Editing an antibody Fv against a cupin type-2 domain-containing protein

The target is a cupin type-2 domain-containing protein from leotiomyceta: MTSITEEQRYEPPMTQRRKLTLSSNRPRESVKLLYDHEITNAPGMSIVGLEVHYGPNGWTPPHTHSGATVVATVTRGRLLSGMNGNPPKVYGIGESFREFPGCHHTVSDNASDTEDCTFVAVIIIETEVLKKGYQILTVLDAGWE

The starting Fv, with heavy chain (HC) and light chain (LC) each numbered sequentially: VH: QVQLVQSGAEVKKPGSSVKVSCKASGYTISQNSIHWVRQAPGQGLEWIGYIDHGDDDTEYNQKFKDKATITADESTNTAYMELSSLRSEDTAVYYCARGNYSLDYWGQGTLVTVSS VL: DIQMTQSPSTLSASVGDRVTITCSASSSVYYVHWYQQKPGKAPKLLIYTTSNLQSGVPARFSGSGSGTEFTLTISSLQPDDFATYYCHQNSGTSVTFGQGTKVEVK

Backbone model:
Amino acid sequence: MTSITEEQRYEPPMTQRRKLTLSSNRPRESVKLLYDHEITNAPGMSIVGLEVHYGPNGWTPPHTHSGATVVATVTRGRLLSGMNGNPPKVYGIGESFREFPGCHHTVSDNASDTEDCTFVAVIIIETEVLKKGYQILTVLDAGWE
Amino acid sequence: QVQLVQSGAEVKKPGSSVKVSCKASGYTISQNSIHWVRQAPGQGLEWIGYIDHGDDDTEYNQKFKDKATITADESTNTAYMELSSLRSEDTAVYYCARGNYSLDYWGQGTLVTVSS
Amino acid sequence: DIQMTQSPSTLSASVGDRVTITCSASSSVYYVHWYQQKPGKAPKLLIYTTSNLQSGVPARFSGSGSGTEFTLTISSLQPDDFATYYCHQNSGTSVTFGQGTKVEVK
Repeated sequence: MTSITEEQRYEPPMTQRRKLTLSSNRPRESVKLLYDHEITNAPGMSIVGLEVHYGPNGWTPPHTHSGATVVATVTRGRLLSGMNGNPPKVYGIGESFREFPGCHHTVSDNASDTEDCTFVAVIIIETEVLKKGYQILTVLDAGWE
Repeated sequence: QVQLVQSGAEVKKPGSSVKVSCKASGYTISQNSIHWVRQAPGQGLEWIGYIDHGDDDTEYNQKFKDKATITADESTNTAYMELSSLRSEDTAVYYCARGNYSLDYWGQGTLVTVSS
Repeated sequence: DIQMTQSPSTLSASVGDRVTITCSASSSVYYVHWYQQKPGKAPKLLIYTTSNLQSGVPARFSGSGSGTEFTLTISSLQPDDFATYYCHQNSGTSVTFGQGTKVEVK
């Protein structure tokens, strides 16, 4: 299994990094690319499917999606998710949430420290933005890696 | 560095209203919601509500739904809370705070005193 | 609403003591956050997501718990730690604080 979040994230050159990088002992996400299609009846837009998996206590640091619309649906376990610093909510299997263009996904956590959690993100984004590489699909807040 | 600076103390008569400001710096208020919390003299902390300017979403503790109105102005990076129909039991320190998992940065507080 | 009940309400302690404050939720919560407040000052975040230390907070502070029972521990109380402590849960439509625990000089 290849995680696209580790290799596909934009990372500034090492010589430009400040003295501190934020870190956590919590496990990070695994991401699988499901599809990448140009949308025939919405020219200039692409639709990308990602399957995001968390092991127990897994998480993704706060991030944005480069102006994409995101709709996420939980397929396994329970996800704690919150936008823009709002109180986060728990989503179970078959439940979904959306992120408007420009949303700050401030909480994305496995709600369990013993069970796995998986969700599928459907991402609608300008094709020209997507051409910059898959790392733009999840842009971590400054200081995270 | 993230900082929240609130407007100064207010003394108000019962039945009037007050508008407290909370100016953010070090981030934009469209990226993280501003929450409001009150603390009556000698009492604990009580959540009032938040504004998510980025998503045009405002939520209130039911207790304050008819008392407080939370707004924001992105051009000045400032959130506001207006309290209406003030009564003596509305006397408290009112805080703004930035949301994420928790409330990570707090304003200095604004004392609102309601007395006849 | 999920009620958060702290215990004890007041705690007398000496410098060097190990201090434990508990927070009980009326139903399960995912995370508890802890704040310190000194008179005339705004609350200051100490611990977020139950056990993670906020940047700049001394390592003598720690948090633990799950479900309905959570604790804040100060391993060796310092003069700067005499203050009031609040637990907080921030989930869904319920955002609630504990009533506070005052830690004062014995």

All structures and binding outcomes here are computed predictions, not measurements.

1. Does the HC G99Y/Y101R mutant lose affinity for the target? Yes, a large loss is predicted. In CDR-H3, HC Gly99 grazes target Gly85, while HC Tyr101 rests on target Trp59, Val107 and Asp109 and hydrogen-bonds to the aspartate. The mutant cannot be placed reliably. A ring may not fit where glycine sat, but the edits cannot be separated here.

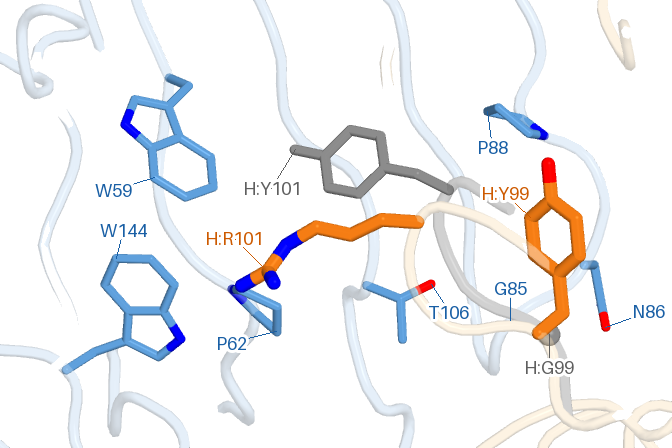
HC G99Y/Y101R laid onto the earlier pose, with old side chains gray, new ones orange and target residues, including Trp59, Gly85 and Thr106, blue. Here and below, any dashes link polar atoms that lie close in one sampled model; the text goes by what most predictions agree on, which may be fewer bonds.

2. Could HC S33N with LC Y30D give the target a stronger partner than the running best? No, a far weaker one is expected. HC Ser33, in CDR-H1, hydrogen-bonds to target Asn86 and the backbone of Asn84 and Gly85. LC Tyr30, in CDR-L1, covers target Val90 and Ala111 and hydrogen-bonds to Arg78. No dependable pose emerges; asparagine may crowd the loop, and aspartate suits a nonpolar patch poorly.

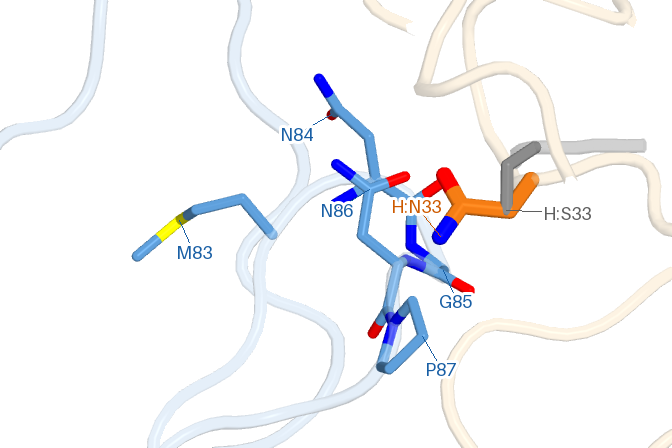
HC S33N laid onto the earlier pose beside target Asn84, Gly85 and Asn86.

3. In which direction does HC Y50F/G99E shift affinity? Steeply downward, by prediction. HC Tyr50, in CDR-H2, lies against target Asn86 and Pro87. Phenylalanine keeps that ring, whereas glutamate brings bulk and charge next to target Gly85, making it the likelier culprit, though the mutant's placement is too uncertain to tell.

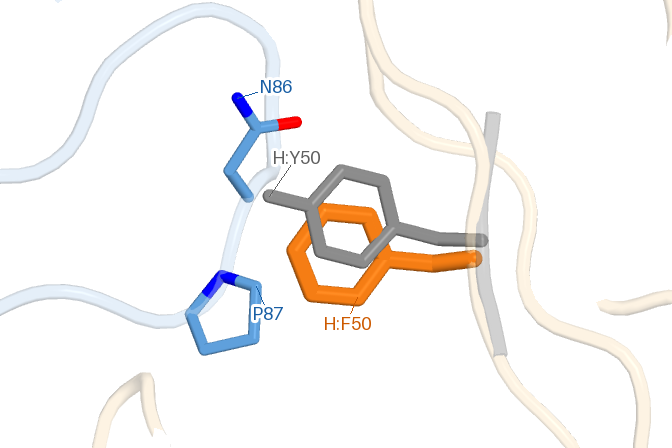
HC Y50F laid onto the earlier pose beside target Asn86 and Pro87.

4. How does HC Y101R with LC L53F change binding? It boosts predicted binding, and this mutant becomes the running best. Like the tyrosine, HC Arg101 lies on target Trp59 and Val107, but it also reaches Pro62, hydrogen-bonds to the Thr106 backbone and forms a salt bridge with Asp109. A long stem with a positive tip seems to suit this spot, despite target Arg26 nearby. In CDR-L2, LC Phe53 brushes target Leu22, where leucine made no lasting contact.

The pose shifts: LC Tyr30 gains target Leu80 but loses its bond to Arg78, LC Tyr31 loses its bond to target Arg26, and HC His35 stops packing against target Pro87. Neither edit is isolated, but arginine's success here points to HC G99Y as the first mutant's problem.

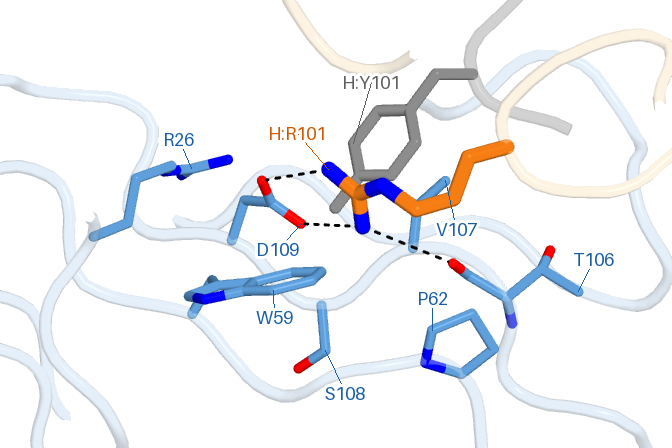
HC Y101R among target Arg26, Trp59, Pro62, Thr106, Val107 and Asp109.

5. What does HC D56G with LC S91L do to affinity? It raises it in the prediction, so both edits join the running best. HC position 56, in CDR-H2, has no lasting target contact either way. In CDR-L3, LC Ser91 only grazed target Pro88, while leucine lightly meets Leu80, Pro87, Pro88 and Val90, plausible company for a greasy side chain. With another shift in pose, HC His35 returns to target Pro87 and LC Tyr31 hydrogen-bonds to target Arg26 and Asp109. Either edit could be responsible.

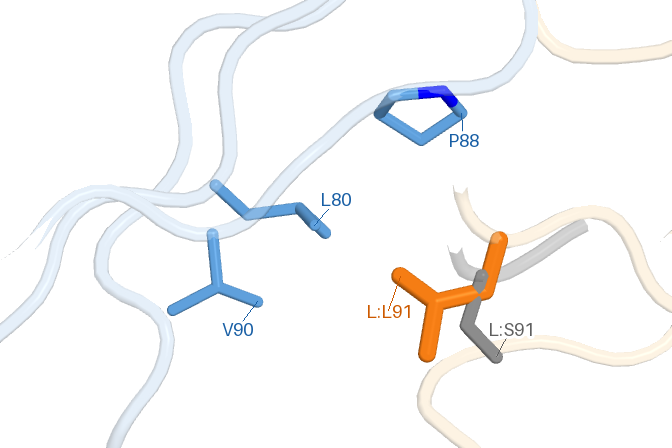
LC S91L beside target Leu80, Pro88 and Val90.

6. Does HC G99L with LC Y30I cost affinity? Yes, the computed drop is large. HC Leu99 presses against target Gly85, Asn86 and Pro87, where glycine merely skimmed the loop. LC Ile30 keeps target Leu80 and Val90 but gives up Ala111. These contacts hardly explain so large a drop, although every replacement of HC Gly99 has accompanied a loss, suggesting that space there is tight.

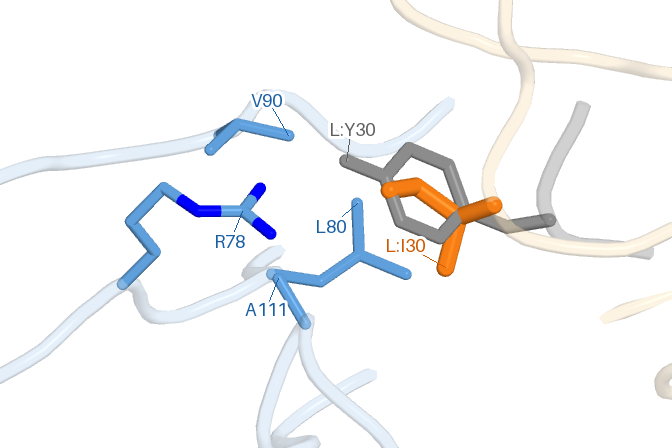
LC Y30I with target Arg78, Leu80, Val90 and Ala111.

7. Would HC N32L/G54Y make a stronger partner than the running best? No, a much weaker one is predicted, with no trustworthy pose. HC Asn32, in CDR-H1, sits lightly against target Asn84, His104 and Thr106, polar neighbours that leucine may suit poorly. HC Gly54 has no persistent target contact, but tyrosine could disturb the shape of CDR-H2.

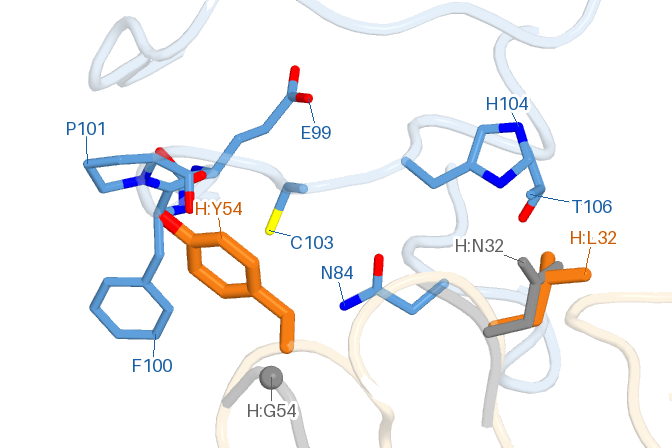
HC N32L/G54Y laid onto the earlier pose near target Asn84, Phe100, His104 and Thr106.

8. Which way does LC T49Y/N52V move affinity? Sharply down, according to the prediction. Both positions lie in CDR-L2, where LC Thr49 just reaches target Arg26 and LC Asn52 makes no regular contact. The mutant finds no convincing placement. Tyrosine may be too bulky beside the arginine, but such sparse contacts leave the cause open.

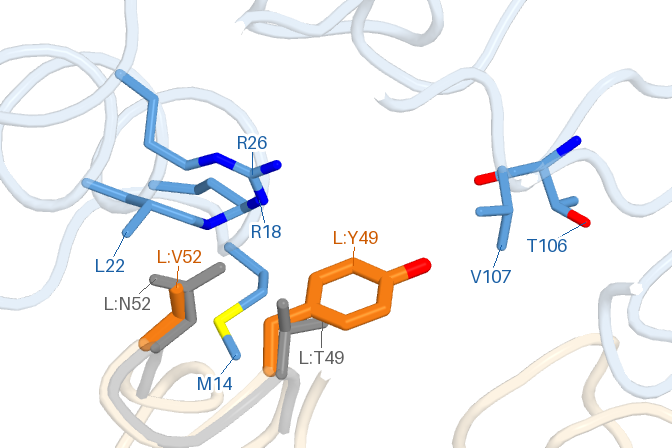
LC T49Y/N52V laid onto the earlier pose near target Arg18, Leu22 and Arg26.

9. What happens to binding with HC S33R/R101F? Predicted binding erodes severely, and the pose is unresolved. Arginine is probably too long for HC Ser33's close hydrogen bonding to the target's Asn84 loop. Phenylalanine at HC position 101 could still cover target Trp59, but it can neither pair with Asp109 nor bond to the Thr106 backbone.

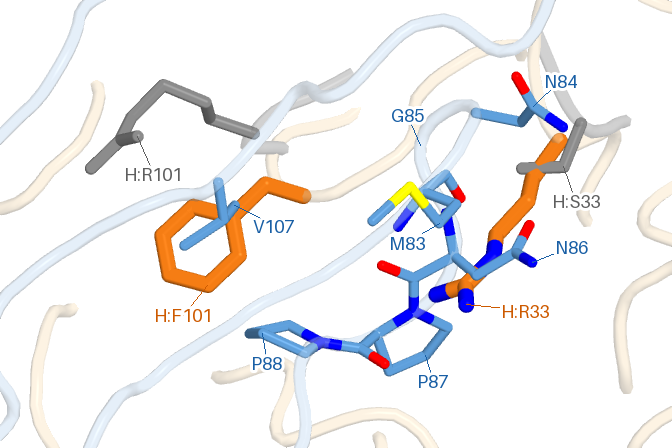
HC S33R/R101F laid onto the earlier pose near target Asn84, Gly85, Asn86 and Val107.

10. What does HC N32T with LC Y48F do to affinity? It lowers it greatly in the model, which cannot settle on a pose. Threonine puts a shorter, branched side chain near target Asn84, His104 and Thr106. LC Tyr48, a framework residue grazing target Trp144, loses only its hydroxyl. Such light contacts do not explain the size of the loss.

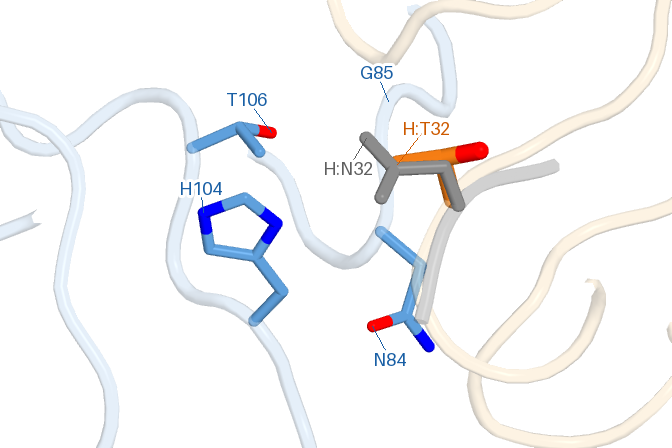
HC N32T laid onto the earlier pose near target Asn84, His104 and Thr106.

11. Does the HC Y50N/D55Y mutant lose affinity? Yes, a heavy loss is expected. Asparagine removes the ring that HC Tyr50 lays against target Asn86 and Pro87. HC Asp55, also in CDR-H2, rests on target Phe100, where a tyrosine might stack but might equally collide. Without a credible pose, neither possibility can be checked.

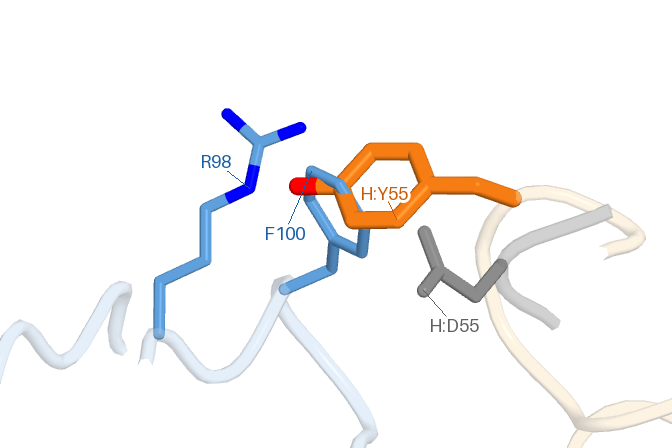
HC D55Y laid onto the earlier pose beside target Arg98 and Phe100.

12. Might HC N100S/R101V offer a stronger partner than the running best? No, a weaker one is predicted, though the drop is less severe than the earlier ones. In CDR-H3, HC Ser100 keeps asparagine's light touch on target Gly85 and Thr106 but misses Pro62 and His104. HC Val101 packs against target Thr106 and Val107, giving up Trp59, Pro62, the backbone bond and the Asp109 salt bridge. The pose shifts and LC Asn90 settles against target Pro87, apparently too little to make up for the lost reach and charge.

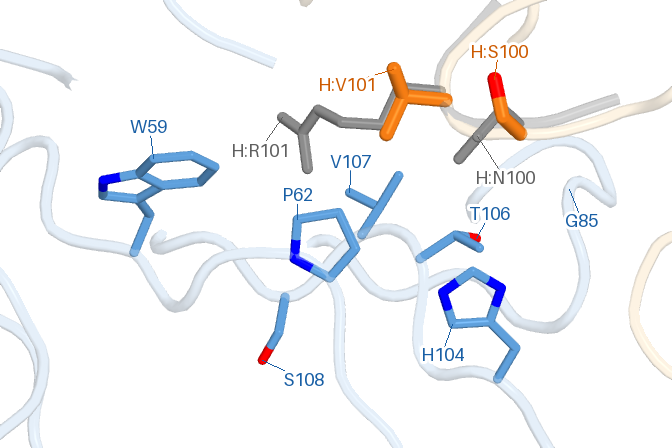
HC N100S/R101V among target Trp59, Pro62, His104, Thr106 and Val107.

13. In which direction does HC S33T/R101D push affinity? Far downward, as computed, and the Fv adopts a different pose. HC Thr33 keeps a hydrogen bond to target Asn86 but loses serine's bonds to the loop backbone. HC Asp101 leaves target Asp109 and bonds instead to His104 and the Asn84 backbone. Charge repulsion and threonine's extra methyl could both contribute.

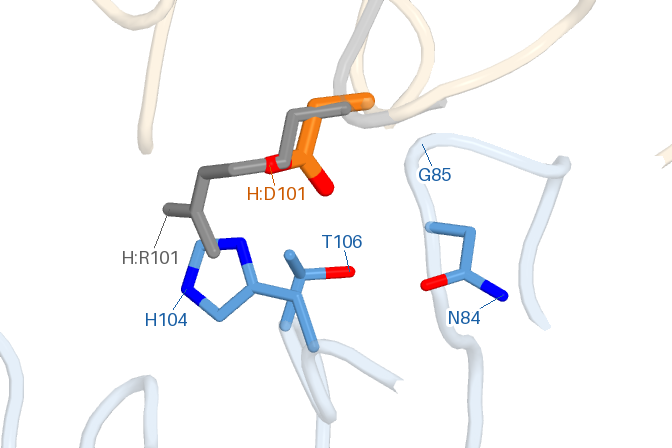
HC R101D with target Asn84, Gly85, His104 and Thr106, the old binder laid onto the new pose.

14. How does LC Y31L/Y48T alter binding? It erodes predicted binding greatly. LC Tyr31, in CDR-L1, lies against target Leu80 and Asp109 and hydrogen-bonds to Arg26 and Asp109, bonds that a leucine side chain cannot make. In a different pose, LC Leu31 meets target Gln135, while LC Thr48 skims target Glu145 instead of Trp144. Losing the Tyr31 anchor is a plausible, unisolated cause.

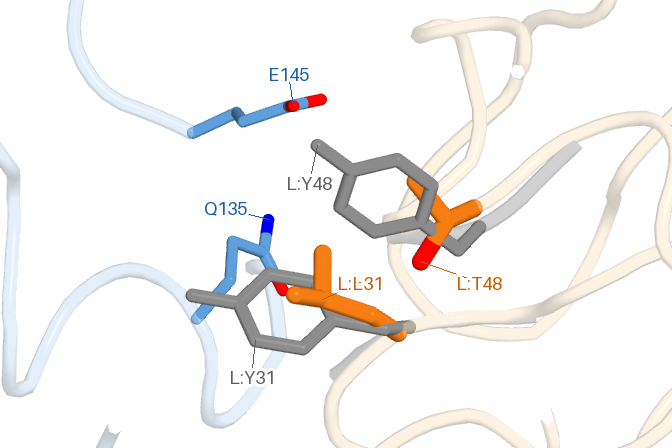
LC Y31L/Y48T with target Gln135 and Glu145, the old binder laid onto the new pose.

15. What does HC N32G/Y50D do to affinity? It lowers predicted affinity drastically, leaving the placement uncertain. Glycine removes the side chain near target His104 and may loosen CDR-H1, while aspartate puts a charge where a ring covered target Pro87. Either could undermine the hold on the Asn84 loop.

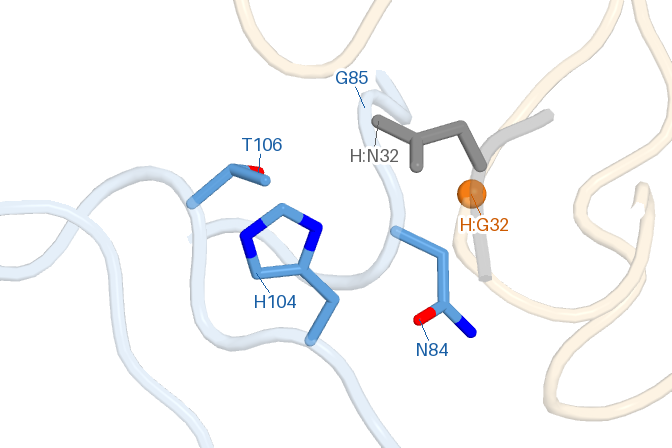
HC N32G laid onto the earlier pose near target Asn84, Gly85, His104 and Thr106.

The best design overall is mutant 5, carrying HC D56G/Y101R and LC L53F/S91L. It is predicted to bind far better than the start, with moderate confidence in its interface: VH: QVQLVQSGAEVKKPGSSVKVSCKASGYTISQNSIHWVRQAPGQGLEWIGYIDHGDGDTEYNQKFKDKATITADESTNTAYMELSSLRSEDTAVYYCARGNRSLDYWGQGTLVTVSS VL: DIQMTQSPSTLSASVGDRVTITCSASSSVYYVHWYQQKPGKAPKLLIYTTSNFQSGVPARFSGSGSGTEFTLTISSLQPDDFATYYCHQNLGTSVTFGQGTKVEVK

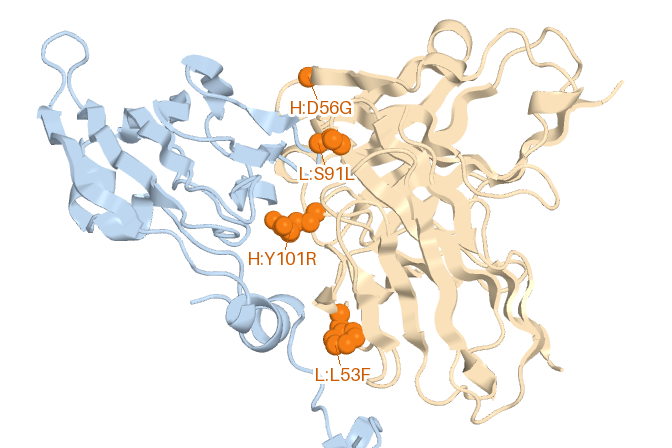
The final complex, with the target pale blue, the binder pale orange and side chains that differ from the start as orange spheres.

What, then, does this target want? Along its loop from Asn84 to Pro88, the predictions favor small residues and close hydrogen bonding: HC Ser33, His35 and Asp52 and the LC Gly92 backbone supply the bonds, with HC Gly99 leaving room. HC Tyr50 and LC Val95 cover target Pro87. Nearby, the HC Gln31 backbone bonds to target His104, and HC Asp55 rests on target Phe100.

Around target Asp109, the predictions favor side chains that both pack and donate hydrogen bonds: a long, positive arginine at HC 101 and tyrosine at LC 31. Target Leu80 and Val90 appear to welcome nonpolar surface from LC Tyr30 and perhaps Leu91.

They disfavor enlarging HC Gly99 or Ser33, putting a short, acidic or purely nonpolar residue at HC 101, and replacing HC Asn32 or the interface tyrosines. Because every mutant carries paired edits, each of these preferences remains an inference.